A binder for the bacterial BrnT family toxin faced a mixed chemical problem: the site combined greasy side chains on strands with polar loops, exposed backbone and scattered charges. Covering such a surface means burying its hydrocarbon without leaving polar groups stripped of water and short of partners.

Target sequence: MSLNFDLSRIVGFDWDNGNIDKNLKKHKVTNEESEGVFSNNPYVSEDIQHSEKEQRLQALGKTNQGRLLFISFTIRKLDQKLKIRVISCRDMNRKEEVKYEKIQRNT

Starting minibinder, 73 residues: SALYVILLALLIIAERAVRRTKGRDPAKYRQARIFLKSVMNQMRDNGFLDISAGEIDALFADPDEAIYADLEQ

Predicted complex (target, then binder):
Amino acid sequence: MSLNFDLSRIVGFDWDNGNIDKNLKKHKVTNEESEGVFSNNPYVSEDIQHSEKEQRLQALGKTNQGRLLFISFTIRKLDQKLKIRVISCRDMNRKEEVKYEKIQRNT
Amino acid sequence: SALYVILLALLIIAERAVRRTKGRDPAKYRQARIFLKSVMNQMRDNGFLDISAGEIDALFADPDEAIYADLEQ
């Protein structure tokens, strides 16, 4: 495997007026909590049911304080860098919690 | 694909965490190695790495775990 990735191209986050307050208001999840999931061993998958229009992704993960979150997101190219755009971030439901716990135990 | 791109980004983040914690913070170092192994397994499961689960396990056979066993003696 050849990885020619320049470390200066680390994926950041795309926050603007369209998403900056949405998850705090709707789900009481701070942007800092959602960002923390991506550096805390998340399980990432494609949202196949919605892939036709745009490449939506999902993450199941845990905050540093142990809060279990589901994150719907997409990747955007901004200023010649790739950034994560969080669409929705909320607490996991029961099925998601069971799935995530099994994945964590098998790694 | 977008999945490949995010998994590569996570691989870089995890590898950086391993380098930054090795020899400095044993608990965080262990967590960082679990993270890196998980990302490699996710890439393998999605067909982005041509490597077996056993080969990944071998890469993570960690001599640093022996340091903790010595400290317990």

All structures and binding effects described here were computed with a model, not measured.

In the starting design, the binder's first helix laid Leu3 against target Val44 and Leu57, and Ile6 against target Phe73, Ile75 and Ile84. Its second helix met the target stretch from Ser39 to Val44. Each variant made two swaps in the binder and was compared with the incumbent, the best design up to that point.

## Variant 1: positions 4 and 35

With phenylalanine in place of Tyr4 and threonine in place of Phe35, the binder was predicted to bind far less avidly. Tyr4, on the first helix, had lacked a steady contact, while Phe35, on the second, had rested on target Ser39, Asn41 and Pro42. The variant could not be placed reliably, leaving the cause unexplained.

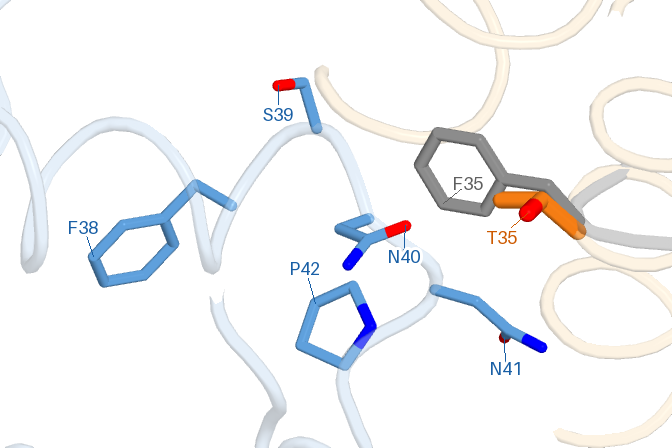
Threonine (orange) in place of binder Phe35 (gray), overlaid on the earlier pose, with target Ser39, Asn41 and Pro42 in blue. Only one of the repeated predictions is pictured each time, with dashes for its possible hydrogen bonds; some don't hold up in repeat predictions, and the text doesn't count them.

## Variant 2: positions 5 and 13

Aspartate in place of Val5 and methionine in place of Ile13, compared with the incumbent, were predicted to enhance affinity. On the first helix, Asp5 kept valine's contact with target Leu82 and added a salt bridge to target Lys77. Ile13 had only grazed target Ile10, whereas the longer, flexible methionine reached target Leu7 and Ser39. Charge pairing, fuller packing or both may have outweighed binder Leu10's lost contact with target Pro42. Both swaps were carried forward.

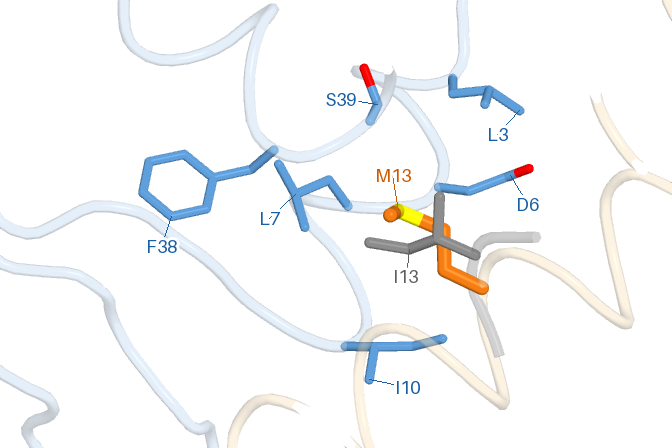
Methionine in place of binder Ile13, with target Leu7, Ile10 and Ser39.

## Variant 3: positions 34 and 35

The bottom line on leucine in place of Ile34 and threonine in place of Phe35 was essentially unaffected predicted binding. Either residue at binder position 34 merely brushed target Asn41. Thr35 traded some of the ring's packing for hydrogen bonds to the backbone of target Ser39 and Asn41, possibly an even exchange. The incumbent stayed.

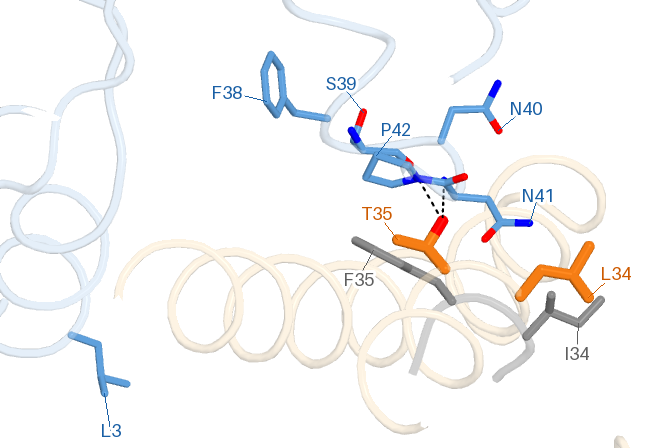
Leucine and threonine in place of binder Ile34 and Phe35, with target Ser39, Asn41 and Pro42.

## Variant 4: positions 5 and 12

With serine installed in place of Asp5 and tryptophan in place of Ile12, the design was modelled as an inferior binder. Short, neutral Ser5 lost the salt bridge to target Lys77 and scarcely reached target Leu82. Farther along the helix, Trp12 lay against target Phe5 and Arg9 instead of Ile10. The missing charge pair was a plausible cause, though the bulky ring could also have contributed.

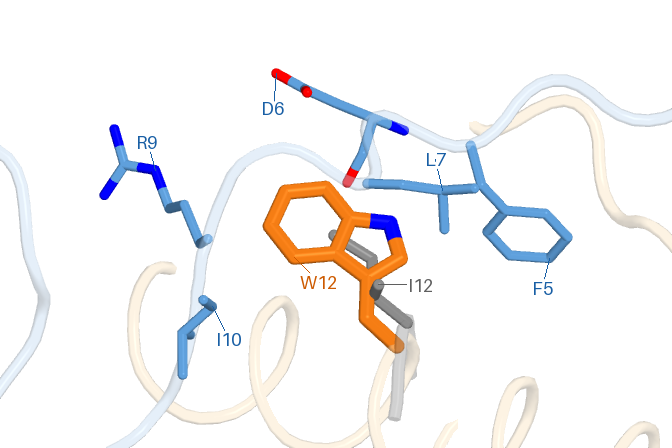
Tryptophan in place of binder Ile12, with target Phe5, Arg9 and Ile10.

## Variant 5: positions 5 and 41

Introducing arginine in place of Asp5 and leucine in place of Asn41 brought a steep decline in predicted binding. Binder Asn41, on the second helix, had hardly touched target Thr107, whereas Asp5 had paired with target Lys77. No dependable structure emerged, so repulsion between the arginine and that lysine remained an inference.

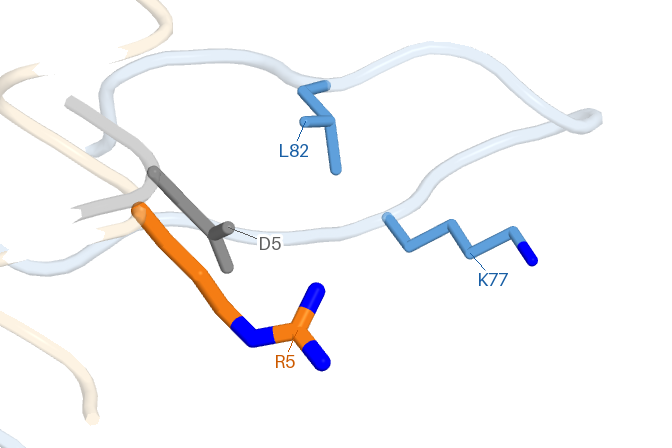
Arginine in place of binder Asp5, with target Lys77 and Leu82.

## Variant 6: positions 6 and 70

With alanine in place of Ile6 and phenylalanine in place of Asp70, the binder was expected to bind more avidly. Ala6 still met target Phe73 and Ile75 but no longer Ile84. On the fourth helix, Phe70 found target Leu3, where aspartate had held no steady contact.

The binder also shifted, bringing its Ala2 onto target Leu57, Tyr4 onto target Phe5 and Asp5 onto target Ile75, while giving up a hydrogen bond to target Gln55. A smaller side chain may have let the helix reseat, or the new ring may have supplied an anchor. Both swaps joined the incumbent.

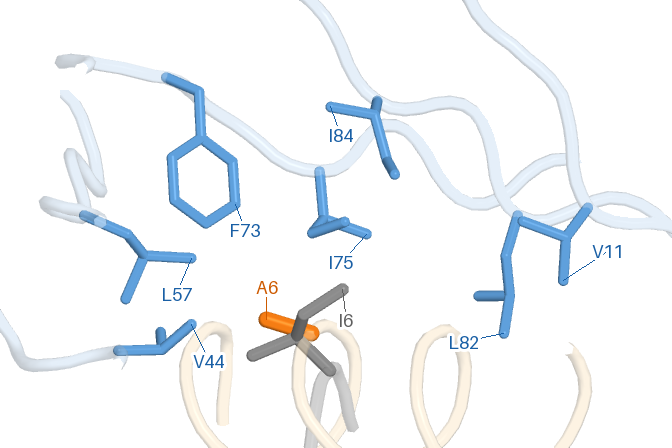
Alanine in place of binder Ile6, with target Phe73, Ile75 and Ile84.

## Variant 7: positions 35 and 48

Leucine in place of Phe35 and proline in place of Phe48 were predicted to reduce affinity sharply relative to the incumbent. Leu35 touched target Tyr43 instead of Ser39, Asn41 and Pro42. In a binder loop, Pro48 met target Glu46, whereas phenylalanine had skimmed target Phe5. The whole binder moved, and its Leu3 left target Val44. Proline restricts the backbone and might have reshaped the loop, but neither swap was isolated.

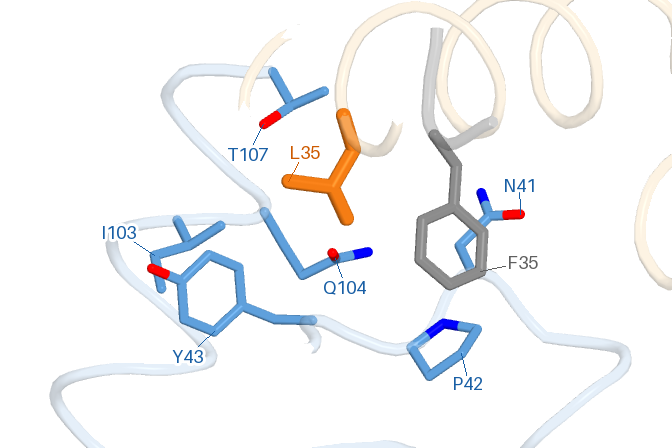
Leucine in place of binder Phe35, with the old binder overlaid on the new pose near target Asn41, Pro42 and Tyr43.

## Variant 8: positions 9 and 16

For tryptophan in place of Ala9 and valine in place of Arg16, the computed verdict was much poorer binding. On the first helix, Ala9 had nestled against target Val11 and Leu82, and Arg16 had hydrogen-bonded to the backbone of target Leu7 and Arg9. No trustworthy pose was found. Tryptophan may have been too large, and valine's side chain could not have supplied those bonds.

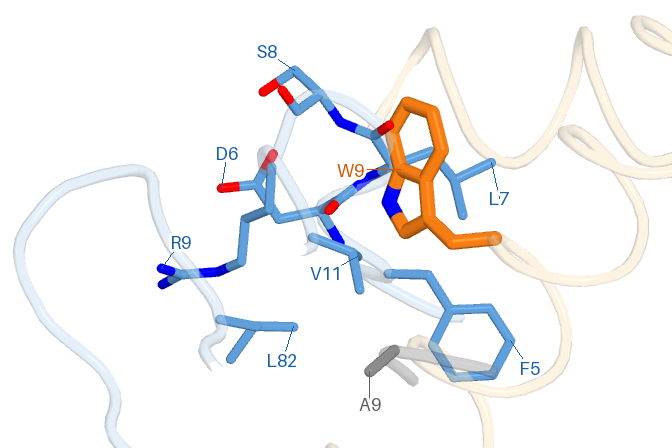
Tryptophan in place of binder Ala9, overlaid on the earlier pose beside target Val11 and Leu82.

## Variant 9: positions 8 and 22

Carrying tyrosine in place of Leu8 and glycine in place of Lys22, the variant was predicted to be a weaker binder. Tyr8 kept the first helix's contacts with target Phe5 and Leu82 and added a hydrogen bond to the backbone of target Asp6, but binder Asp5 slipped off target Leu82. Binder loop position 22 had no steady contact either way. Crowding by the ring or a floppier loop could have been responsible.

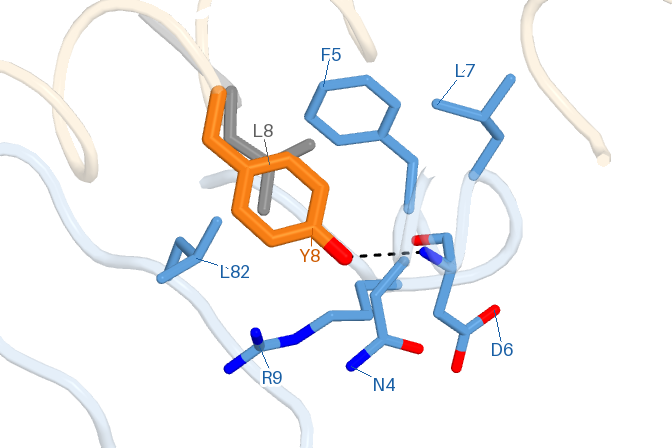
Tyrosine in place of binder Leu8, with target Phe5, Asp6 and Leu82.

## Variant 10: positions 8 and 35

Putting glutamate in place of Leu8 and threonine in place of Phe35 gave no real shift in modelled binding. Glu8 retained leucine's packing partners, bonded to the backbone of target Asp6 and formed a salt bridge with target Arg9. Thr35 again exchanged ring packing for bonds to the target backbone. Polar groups must shed water to pair, which may explain why the extra bonds brought no net gain. Neither swap was kept.

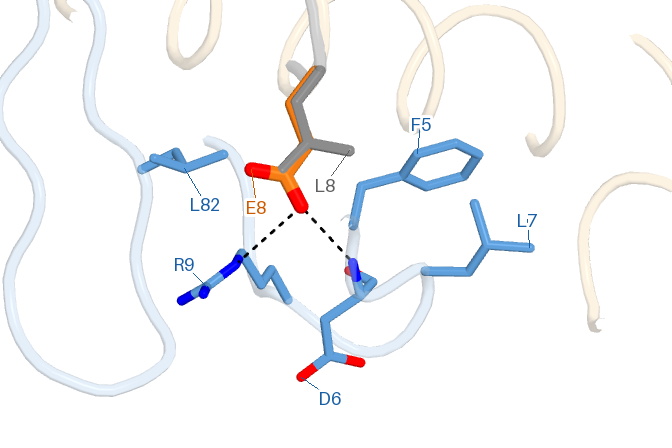
Glutamate in place of binder Leu8, with target Phe5, Asp6, Arg9 and Leu82.

## Variant 11: positions 6 and 35

With methionine in place of Ala6 and leucine in place of Phe35, the binder was predicted to hold the target less avidly. Met6 added target Phe38, Leu57 and Ile84 to alanine's partners, while Leu35 stayed near target Ser39 and Asn41 but lost Pro42. Binder Leu3, Leu11 and Met13 all shed contacts, suggesting that richer packing at one spot came at the expense of the rest of the helix.

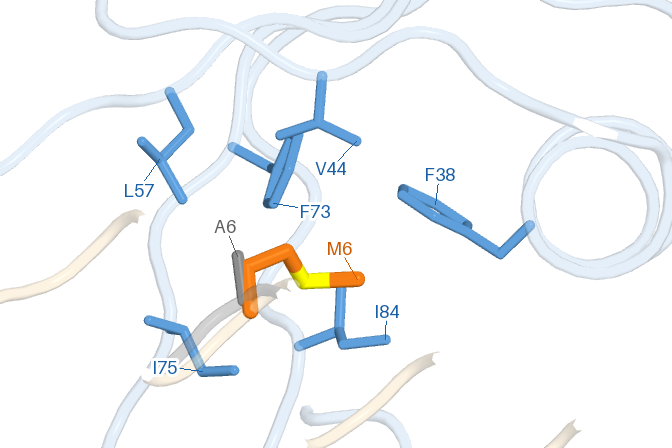
Methionine in place of binder Ala6, with target Phe38, Leu57, Phe73, Ile75 and Ile84.

## Variant 12: positions 9 and 71

Methionine in place of both Ala9 and Leu71, set against the incumbent, was predicted to lower affinity. Met9 reached beyond target Val11 and Leu82 to Lys83 and Ile84, but binder Met13 lost target Val11. On the fourth helix, position 71 switched from target Phe5 to Leu7. Bulk at position 9 may have displaced a neighbour, although the contacts did not settle the cause.

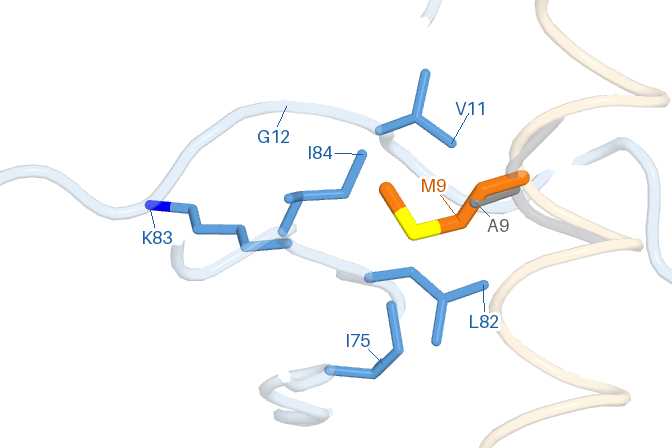
Methionine in place of binder Ala9, with target Val11, Leu82, Lys83 and Ile84.

## Variant 13: positions 5 and 50

The upshot of isoleucine in place of Asp5 and tyrosine in place of Asp50 was far poorer predicted binding. Ile5 still touched target Ile75 but lost target Leu82 and the salt bridge to Lys77, and binder Tyr4, Leu8 and Leu11 also lost packing. Binder loop position 50 made no lasting contact before or after, so removal of the charge at position 5 seemed the likelier cause.

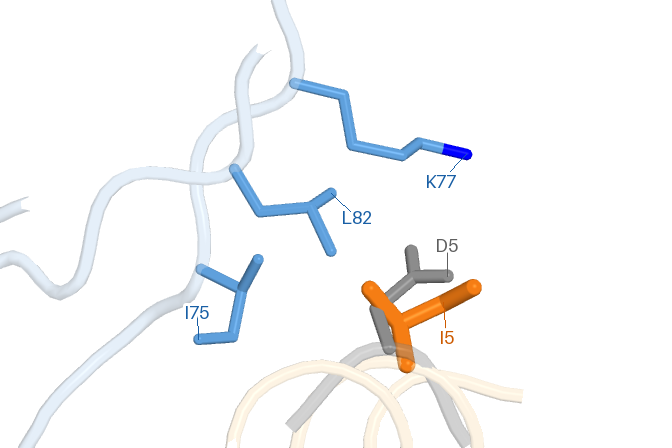
Isoleucine in place of binder Asp5, with target Ile75, Lys77 and Leu82.

## Variant 14: positions 12 and 42

Once methionine stood in place of Ile12 and phenylalanine in place of Gln42, the design was modelled as a greatly inferior binder. Ile12 had lain against target Leu7, Arg9 and Val11. Gln42, on the second helix, had touched target Tyr43 and hydrogen-bonded to the backbone of target Pro42 and Val44. A phenyl ring cannot replace those bonds, but without a reliable pose that explanation stayed tentative.

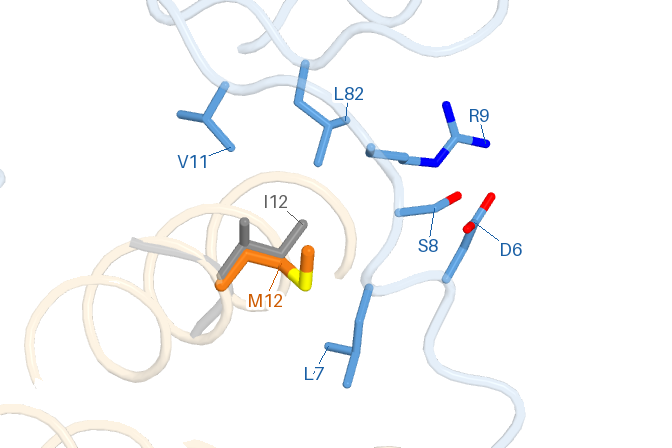
Methionine in place of binder Ile12, overlaid on the earlier pose beside target Leu7, Arg9 and Val11.

## Variant 15: positions 6 and 16

Introducing leucine in place of Ala6 and glycine in place of Arg16 produced a large drop in computed binding. Leu6 added target Val44 to alanine's contacts, while Gly16 lost the bonds to the backbone of target Leu7 and Arg9. The binder shifted, pulling its Ala2 and Leu3 off target Leu57. Extra bulk, missing bonds and glycine's tendency to loosen helices were all plausible contributors.

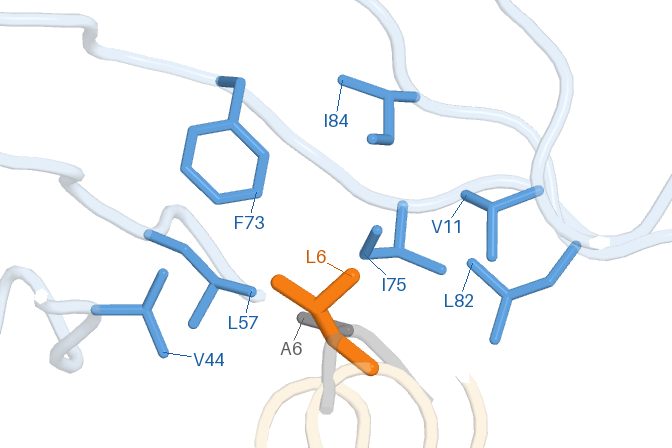
Leucine in place of binder Ala6, with target Val44, Phe73 and Ile75.

## Variant 16: positions 2 and 70

Lysine in place of Ala2 and tyrosine in place of Phe70 were predicted to roughly preserve the incumbent's affinity. At the start of the first helix, Lys2 kept contact with target Gln55 and Leu57 and added a hydrogen bond to the backbone of target Ile75. Tyr70 rested on target Leu3 as phenylalanine had. Both positions appeared to tolerate these swaps, but the incumbent remained.

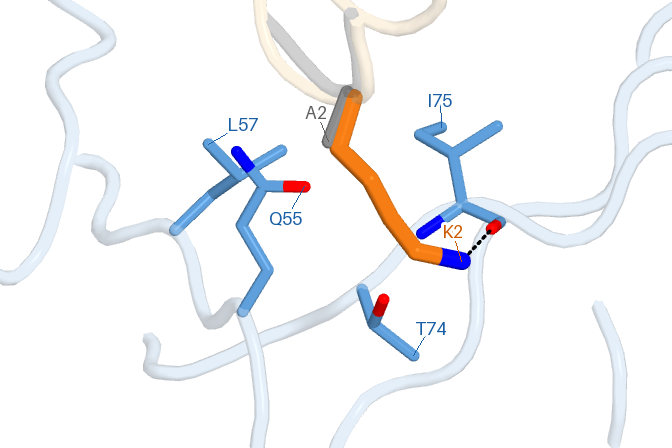
Lysine in place of binder Ala2, with target Gln55, Leu57 and Ile75.

## Variant 17: positions 35 and 68

The bottom line on threonine in place of Phe35 and phenylalanine in place of Tyr68 was improved predicted binding. Thr35 replaced the ring's broader packing with hydrogen bonds to the backbone of target Ser39 and Asn41, and nearby binder Gln31 gained bonds to target Ser39 and Asn40. Position 68, on the fourth helix, had no steady target contact in either form. Because threonine had brought no gain in earlier pairings, an indirect effect of Phe68 or the changed background may have mattered. Both swaps were adopted.

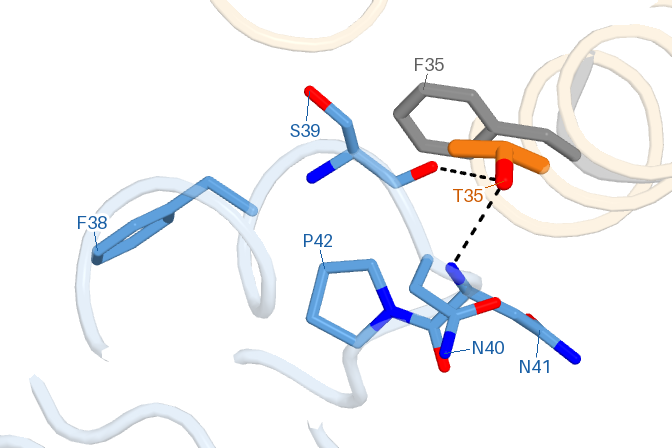
Threonine in place of binder Phe35, with target Ser39, Asn40 and Asn41.

## Variant 18: positions 5 and 6

With histidine in place of Asp5 and arginine in place of Ala6, the variant was expected to be a far weaker binder. Asp5 had paired with target Lys77, and Ala6 had sat against target Phe73 and Ile75. No credible pose emerged, but losing the acid while forcing a large cation into a greasy patch offered a reasonable explanation.

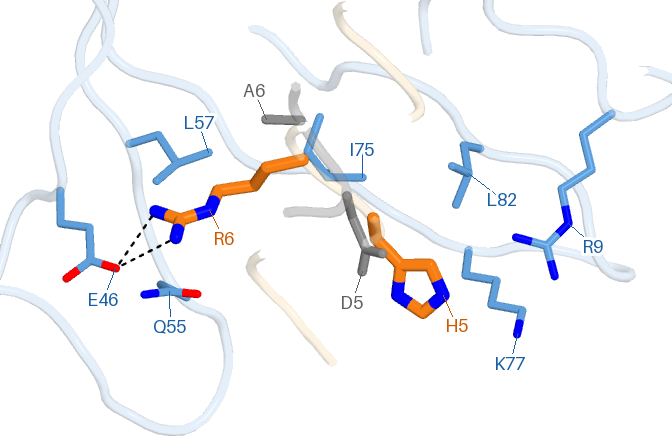
Histidine and arginine in place of binder Asp5 and Ala6, with target Ile75, Lys77 and Leu82.

## What the predictions favored

The best design was variant 17, predicted to bind far better than the start and modelled with a confident interface. It had accumulated Asp5, Ala6, Met13, Thr35, Phe68 and Phe70.

Final sequence: SALYDALLALLIMAERAVRRTKGRDPAKYRQARITLKSVMNQMRDNGFLDISAGEIDALFADPDEAIFAFLEQ

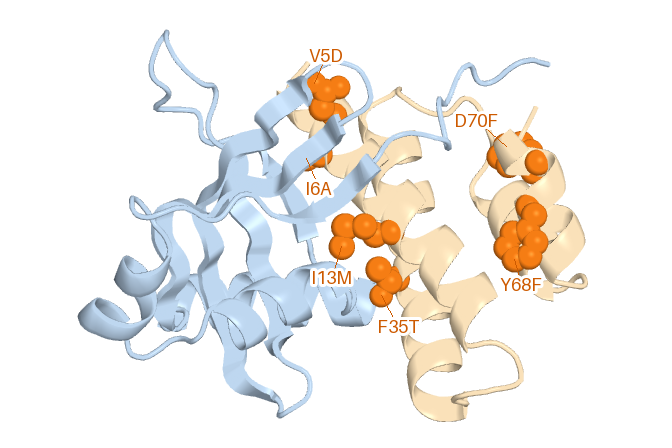
The final complex, with the target in pale blue, the binder in pale orange and side chains differing from the start as orange spheres.

The predictions favored a largely hydrophobic first helix, with Leu3 on target Val44 and Leu57, Leu8 on target Phe5 and Leu82, and Ile12 and Met13 around target Val11. Between these larger side chains, they favored alanine at binder positions 6 and 9. On the fourth helix, either phenylalanine or tyrosine at position 70 served to cover target Leu3.

The favored polar residues had definite partners: binder Asp5 paired with target Lys77, while binder Arg16, Thr35 and Gln42 bonded to the target backbone. Threonine's advantage over phenylalanine depended on context.

Since swaps came in pairs, these preferences remained inferences. The predictions argued against removing the acid at binder position 5, enlarging 6 or 9, placing leucine at 35, or stripping the hydrogen-bonding side chains from 16 and 42. Extra contacts at one residue were a poor guide to predicted affinity, particularly when its neighbours lost theirs.